# Nanobody variants against a Paracoccus anti-sigma regulatory factor

The target was an anti-sigma regulatory factor (Ser/Thr protein kinase) from Paracoccus. Its site comprised a helical surface, where acidic and hydrophobic side chains mixed, and a neighbouring loop bearing an arginine.

Target sequence: MSLQQDMRPDLAEVDRIVPAMLATLSDALSEDRLSTVEICLAEALTNAVNHARASQTQSAIHITAQILADSVRIEIIDAGRQSPSDLYTDVTDLGDIDPMDENGRGIPLISQLADEVQFTPAEGRNRLCLSFNRGNGA

Starting binder, a 118-residue nanobody: EVQLLESGGGEVQPGGSLRLSCAASGFTLSEYDLHWYRQAPGKQREWVSTISKWGSTTYAESVKGRFTISRDNAKNTLYLQMSSLRAEDTAVYYCARFDEEEPYSDVWGQGTLVTVKP

Backbone model:
């Protein structure tokens, strides 16, 4: 099963999208995993809005969720410029400075909470993919 | 104007409990994700727990099942209930509100010390 949503690059849209996505996922994940997804999704969408602000773009942010047999996969595509606070670790084509070199936040919350994080920055099309195990005891 | 103030730290024996408070002023606490962090002597600050503005909670693996984050919107106060405390929980505990629009506008409290006697 899959769900697809688009949002304007506006922080108010995060308040609309996050609860809507969680309502759709509520049967696929435990309450603990839903809380984890909620927090990761809110942070990821906020980052996507900030990318749009950095590029002064009004292009929609595209969100998909796929419910697979053993996981939920969420993909977020934005058309903005990557910001310095994108701390998804292992940004594949950057010579990264230490992600811990920030304002005291330490390791990014998304990286601590999601089971898999893949961020692919691209010219005008950033792609973030998050995976959350379903009912996994780990 | 925006401020966070922690309280409730102190000395406790292993296995004991403490409840930390974080009073918010200058903003409505329920409109933001709120976090507890801690810093042990000689170590980097580490994330402990988060409560989202929608009320969902997450915890670092090292504290899951022992710590509970909560908030009281009427008192504009965030809490961390700590149980089954261990020596490795000794740290200064901070509450935080982050502002993703401007990283320099993150709000941290001054911290409250929790000491778990070995």
């Amino acid at each position: 099963m899959s769900l697809q949503q688009d949002m304007r690059p506006d922080l108010a849209e995060v308040d609309r999208i996050v609860p809507a996505m969680l309502a759709t996922l509520s049967d696929a994940l435990s309450e603990d995993r839903l809380s984890t997804v909620e927090i990761c999704l809110a942070e990821a969408l906020t980052n996507a809005v900030n990318h749009a602000r950095a590029s002064q773009t009004q292009s929609a942010i595209h969100i998909t969720a796929q419910i697979l047999a053993d996981s939920v996969r969420i993909e977020i595509i934005d058309a903005g410029r990557q910001s310095p606070s994108d701390l998804y670790t292992d940004v594949t084509d950057l010579g990264d400075i230490d992600p811990m070199d920030e304002n005291g936040r330490g390791i990014p919350l998304i990286s601590q909470l999601a089971d898999e994080v893949q961020f692919t920055p691209a010219e005008g099309r950033n792609r973030l993919c998050l995976s959350f195990n379903r009912g996994n005891g780990a | 104007e925006v401020q966070l103030l922690e309280s409730g730290g102190g000395e406790v024996q292993p296995g004991g409990s403490l409840r930390l408070s974080c009073a918010a002023s200058g903003f409505t606490l329920s409109e933001y994700d709120l976090h507890w962090y801690r810093q042990a002597p000689g170590k980097q600050r580490e994330w402990v727990s988060t409560i989202s503005k929608w009320g969902s909670t997450t915890y670092a693996e090292s504290v899951k099942g022992r710590f509970t984050i909560s908030r009281d919107n009427a008192k504009n106060t965030l809490y961390l209930q700590m149980s089954s405390l261990r020596a490795e929980d000794t740290a200064v505990y901070y509450c935080a509100r982050f502002d993703e629009e401007e990283p320099y506008s993150d709000v941290w409290g001054q911290g409250t010390l929790v000491t778990v006697k070995p």

Residues were numbered sequentially along each chain, without an antibody scheme. All structures were computed, and each effect came from comparing predicted interfaces rather than from measurement.

Initially, the binder's CDR2 loop lay against the helices, while CDR3 and framework residue Y37 gathered around target R105. Framework W47 covered target L109, Q112 and L113. Each trial altered the best design so far, called the incumbent.

## Trial 1: F98L

With F98L in place, the binder was predicted to underperform the incumbent. In CDR3, F98 had rested against target R105. Leucine lacks the aromatic face that suits arginine's flat, charged group, which may have mattered, although its own placement was uncertain.

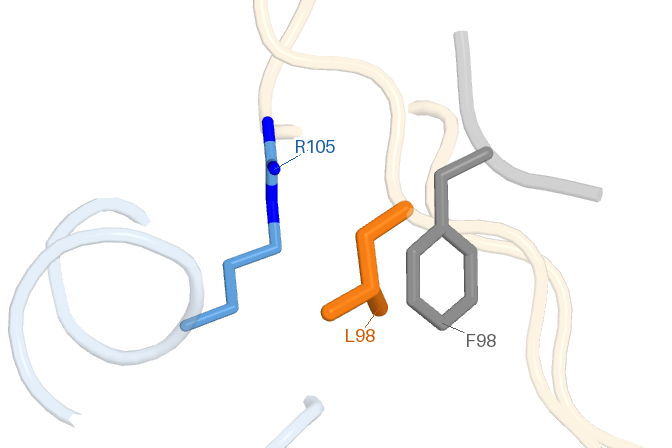
F98L beside target R105, with the old side chain gray, the new one orange and the target's residues blue. These views use one predicted model apiece and draw its polar contacts as dashes; the description keeps to bonds found in a majority of the models.

## Trial 2: S52V and F98Q

The S52V/F98Q variant lost predicted affinity. S52 in CDR2 had donated a hydrogen bond to target E38, which valine's side chain cannot do, and glutamine removed the ring beside target R105. The variant was not reliably positioned, and neither change could be blamed alone.

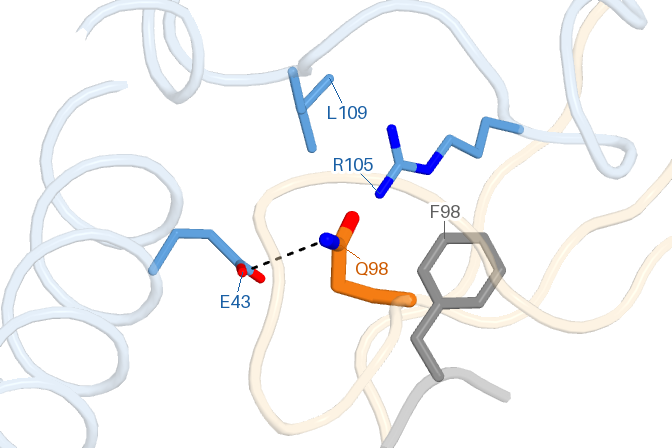
F98Q with target E43, R105 and L109.

## Trial 3: T58Y

Relative to the incumbent, T58Y made the nanobody a much poorer predicted binder. T58 in CDR2 had nestled among target S35, T36, I39 and L113. Tyrosine may have been too bulky for that space, though no dependable structure confirmed this.

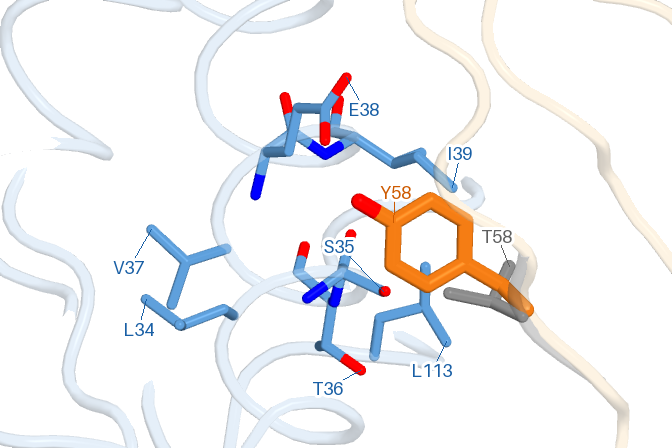
T58Y overlaid on the earlier pose, near target S35, T36, I39 and L113.

## Trial 4: P103H

What P103H did to modelled binding was weaken it. The binder's P103 had only grazed target N103, and the histidine's position was unresolved, so contacts did not explain the loss. Proline's rigidity may have helped shape CDR3.

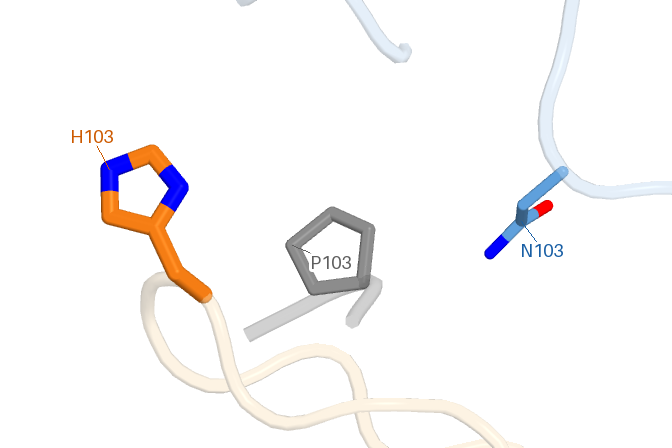
P103H overlaid on the earlier pose, beside target N103.

## Trial 5: W54S and S56N

Together, W54S and S56N appeared highly unfavorable to predicted binding. In CDR2, W54 had covered target V18, P19 and E38, while S56 had touched target S35 and hydrogen-bonded to E38. Losing tryptophan's broad surface was a plausible cause, but the changes came together and yielded no trustworthy arrangement.

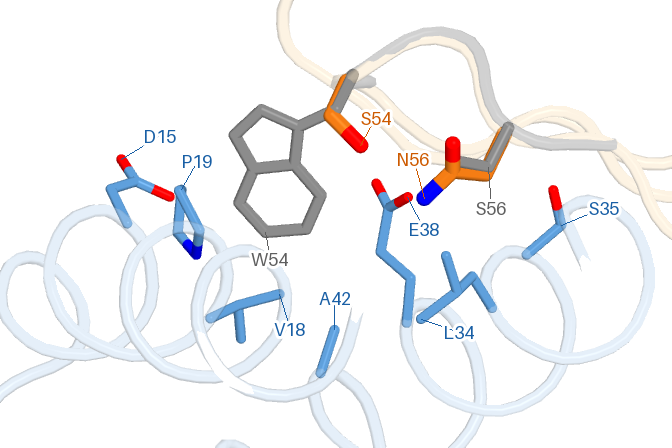
W54S and S56N overlaid on the earlier pose, near target V18, P19, S35 and E38.

## Trial 6: K53V

With K53V in place, the binder was predicted to fall far short of the incumbent. K53 in CDR2 had formed a salt bridge with target D15. The new contacts were uncertain, but a short, uncharged valine could not preserve that pairing.

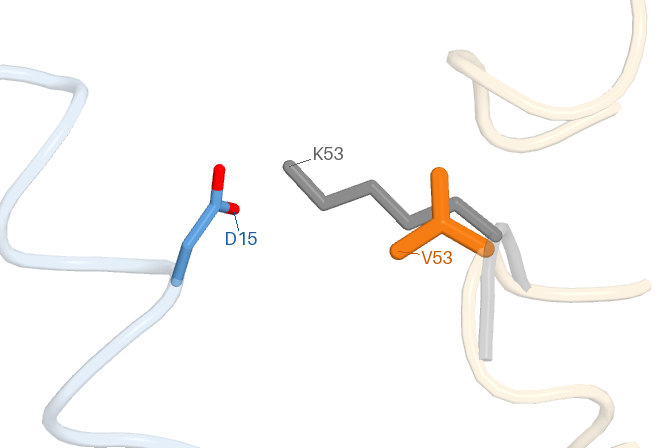
K53V overlaid on the earlier pose, beside target D15.

## Trial 7: S56P

The S56P variant suffered a large loss of computed affinity. Serine had contacted target S35 and E38, and the variant could not be placed with confidence. Proline has neither a hydroxyl nor a backbone NH to offer E38, and its ring may have distorted CDR2. The starting design remained the incumbent.

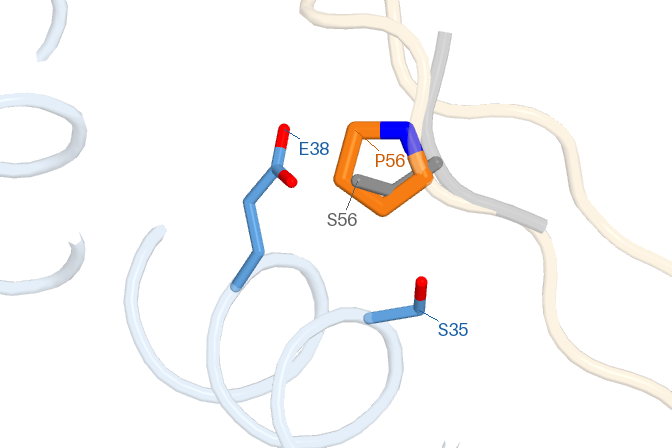
S56P overlaid on the earlier pose, beside target S35 and E38.

## Trial 8: S56G

Relative to the incumbent, S56G made the nanobody a better predicted binder. Glycine gave up serine's contact with target S35 but hydrogen-bonded to target E38 through its backbone. Its conformational freedom may have let the loop approach the carboxylate more comfortably. Although binder K64 lost its salt bridge with target D32, S56G was carried forward.

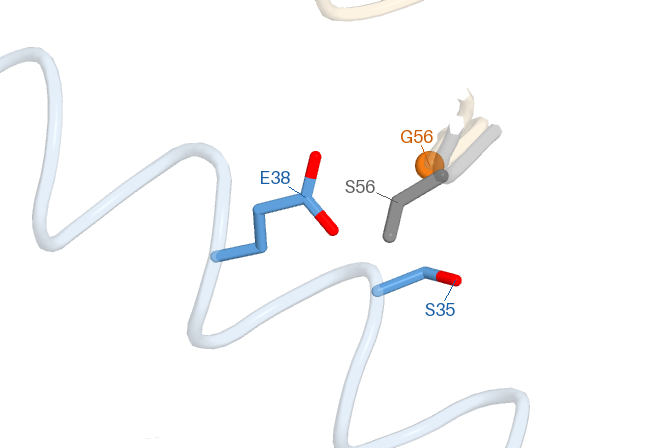
S56G with target S35 and E38.

## Trial 9: T57I and F98W

The joint effect of T57I and F98W was to weaken predicted binding. Either residue at CDR2 position 57 merely brushed target S35 and I39. W98 kept contact with target R105 and reached E43, but framework Y37 lost its hydrogen bond and packing with R105, and framework W108 left target G104. Binder D33 also came near the like-charged target E43. The larger ring may have shifted the interface, though its effect was not isolated.

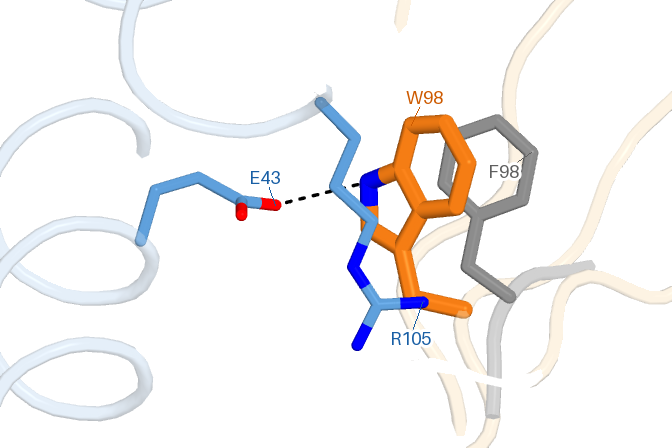
F98W with target E43 and R105.

## Trial 10: T58N

Placed in this incumbent, T58N appeared strongly unfavorable to modelled binding. Threonine had lain against target T36, I39 and L113. Asparagine retained the T36 and I39 contacts and added a hydrogen bond to T36, but no longer reached L113. In this setting, the new bond perhaps failed to offset the lost packing.

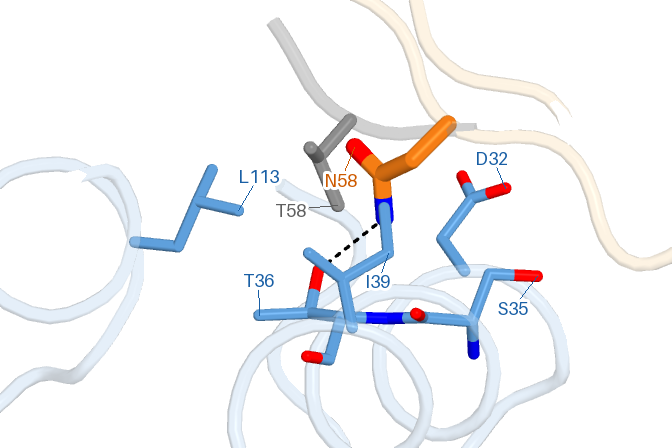
T58N with target D32, S35, T36, I39 and L113.

## Trial 11: W54L and T58E

With W54L and T58E in place, the binder was predicted to underperform the incumbent by a wide margin. W54 had spanned target D15, V18, P19, E38 and A42, and leucine offered less surface. Glutamate introduced charge where T58 had met the hydrophobic target residues I39 and L113. Either could have contributed, and the geometry remained uncertain.

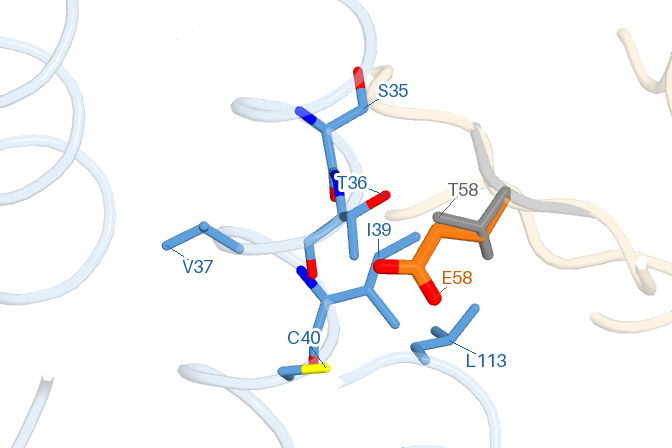
T58E overlaid on the earlier pose, near target S35, T36, I39 and L113.

## Trial 12: T58H

The T58H variant lost considerable predicted affinity. No reliable contacts emerged to compare with threonine's against target T36, I39 and L113. As with tyrosine, a rigid ring may have fitted this space poorly.

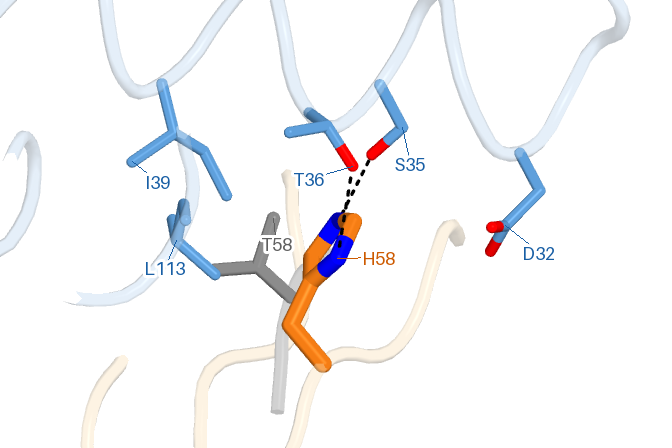
T58H with target D32, S35, T36, I39 and L113.

## Trial 13: T58D

Relative to the incumbent, T58D gave a far poorer predicted binder. Its docking was ambiguous, but burying a carboxylate where threonine had met target I39 and L113 would probably be costly. The incumbent still carried S56G alone.

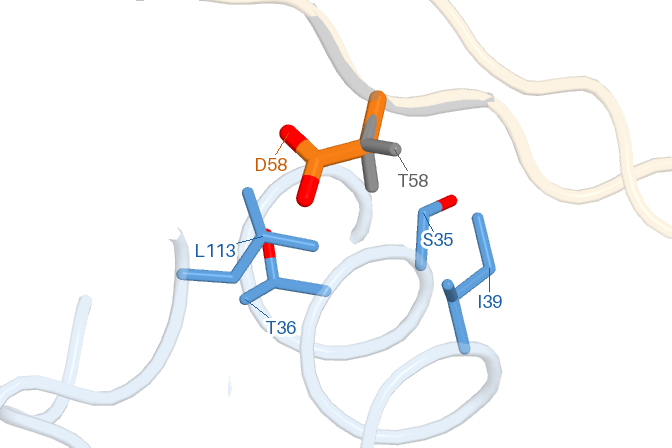
T58D overlaid on the earlier pose, near target S35, T36, I39 and L113.

## Trial 14: K53R and D99E

What K53R and D99E did to computed binding was strengthen it. Arginine preserved the salt bridge with target D15. In CDR3, D99 had scarcely reached target R105, whereas E99 made a backbone hydrogen bond to it. Elsewhere, binder K64 regained its salt bridge with target D32, and binder Y104 hydrogen-bonded to target N50. Both changes were carried forward, with their separate contributions unknown.

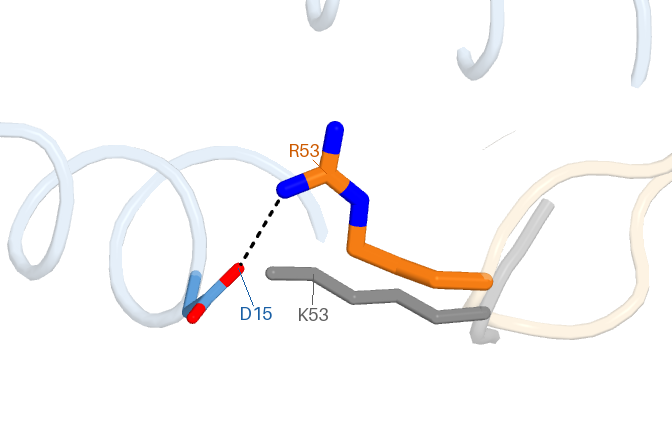
K53R with target D15.

## Trial 15: S52T and R53Y

In the new incumbent, S52T and R53Y seemed highly unfavorable to predicted binding. S52 had touched and hydrogen-bonded to target E38, and R53 had paired with target D15. Tyrosine removed the positive charge, while threonine kept a hydroxyl but added a methyl group. Lost charge pairing would agree with the K53V result, but without a credible structure, crowding at position 52 remained possible too.

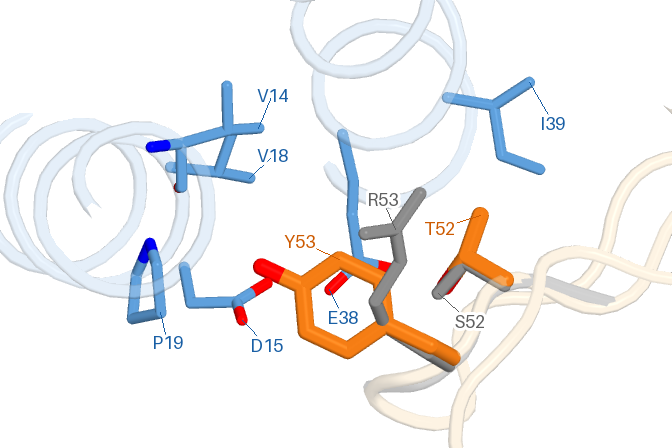
S52T and R53Y overlaid on the earlier pose, near target D15, V18, E38 and I39.

## Trial 16: T58N

With T58N in place, the binder was predicted to outperform the incumbent. Threonine had rested against target S35, T36, I39 and L113. Asparagine hydrogen-bonded to T36 and the S35 backbone while keeping the L113 contact, and binder D33 now touched target I39. Binder S52 lost its packing against target E38, and binder K64 its salt bridge with target D32.

The change was kept. It had fared much worse in trial 10, before K53R and D99E were present, which suggested that this pair altered the binder's seating enough to accommodate asparagine.

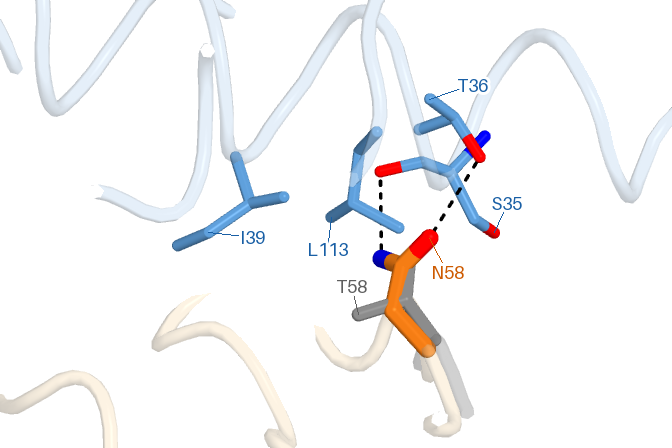
T58N with target S35, T36, I39 and L113.

## Final design: K53R, S56G, T58N and D99E

The best design came from trial 16. It was predicted to bind far better than the start, with a confidently modelled interface.

Final sequence: EVQLLESGGGEVQPGGSLRLSCAASGFTLSEYDLHWYRQAPGKQREWVSTISRWGGTNYAESVKGRFTISRDNAKNTLYLQMSSLRAEDTAVYYCARFEEEEPYSDVWGQGTLVTVKP

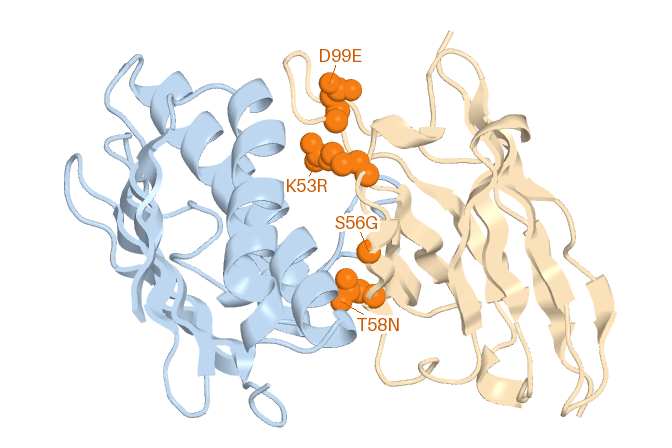
The final complex, with the target pale blue, the binder pale orange and the side chains that differ from the start as orange spheres.

## What the target wanted from a binder

At the helical surface, the predictions favored a CDR2 with a positive side chain at 53 for target D15 and a broad aromatic at 54 over target V18 and P19. Serine at 52 and glycine at 56 supplied hydrogen bonds to target E38. Evidence for positions 52 and 54 came only from paired changes. Position 58 called for a compact, neutral, polar residue that reached target L113, with asparagine surpassing threonine only alongside R53 and E99.

Around target R105, the favored binder offered phenylalanine at 98, hydrogen bonds from Y37 and the E99 backbone, and a negative charge at D106. Framework W47 covered target L109 and L113, although Y37, W47 and D106 were never varied.

The predictions argued against losing the charge at 53, placing proline at 56, putting rings or acids at 58, and replacing F98 with leucine or P103 with histidine. They also supported retesting a rejected change once other parts of the interface had been altered.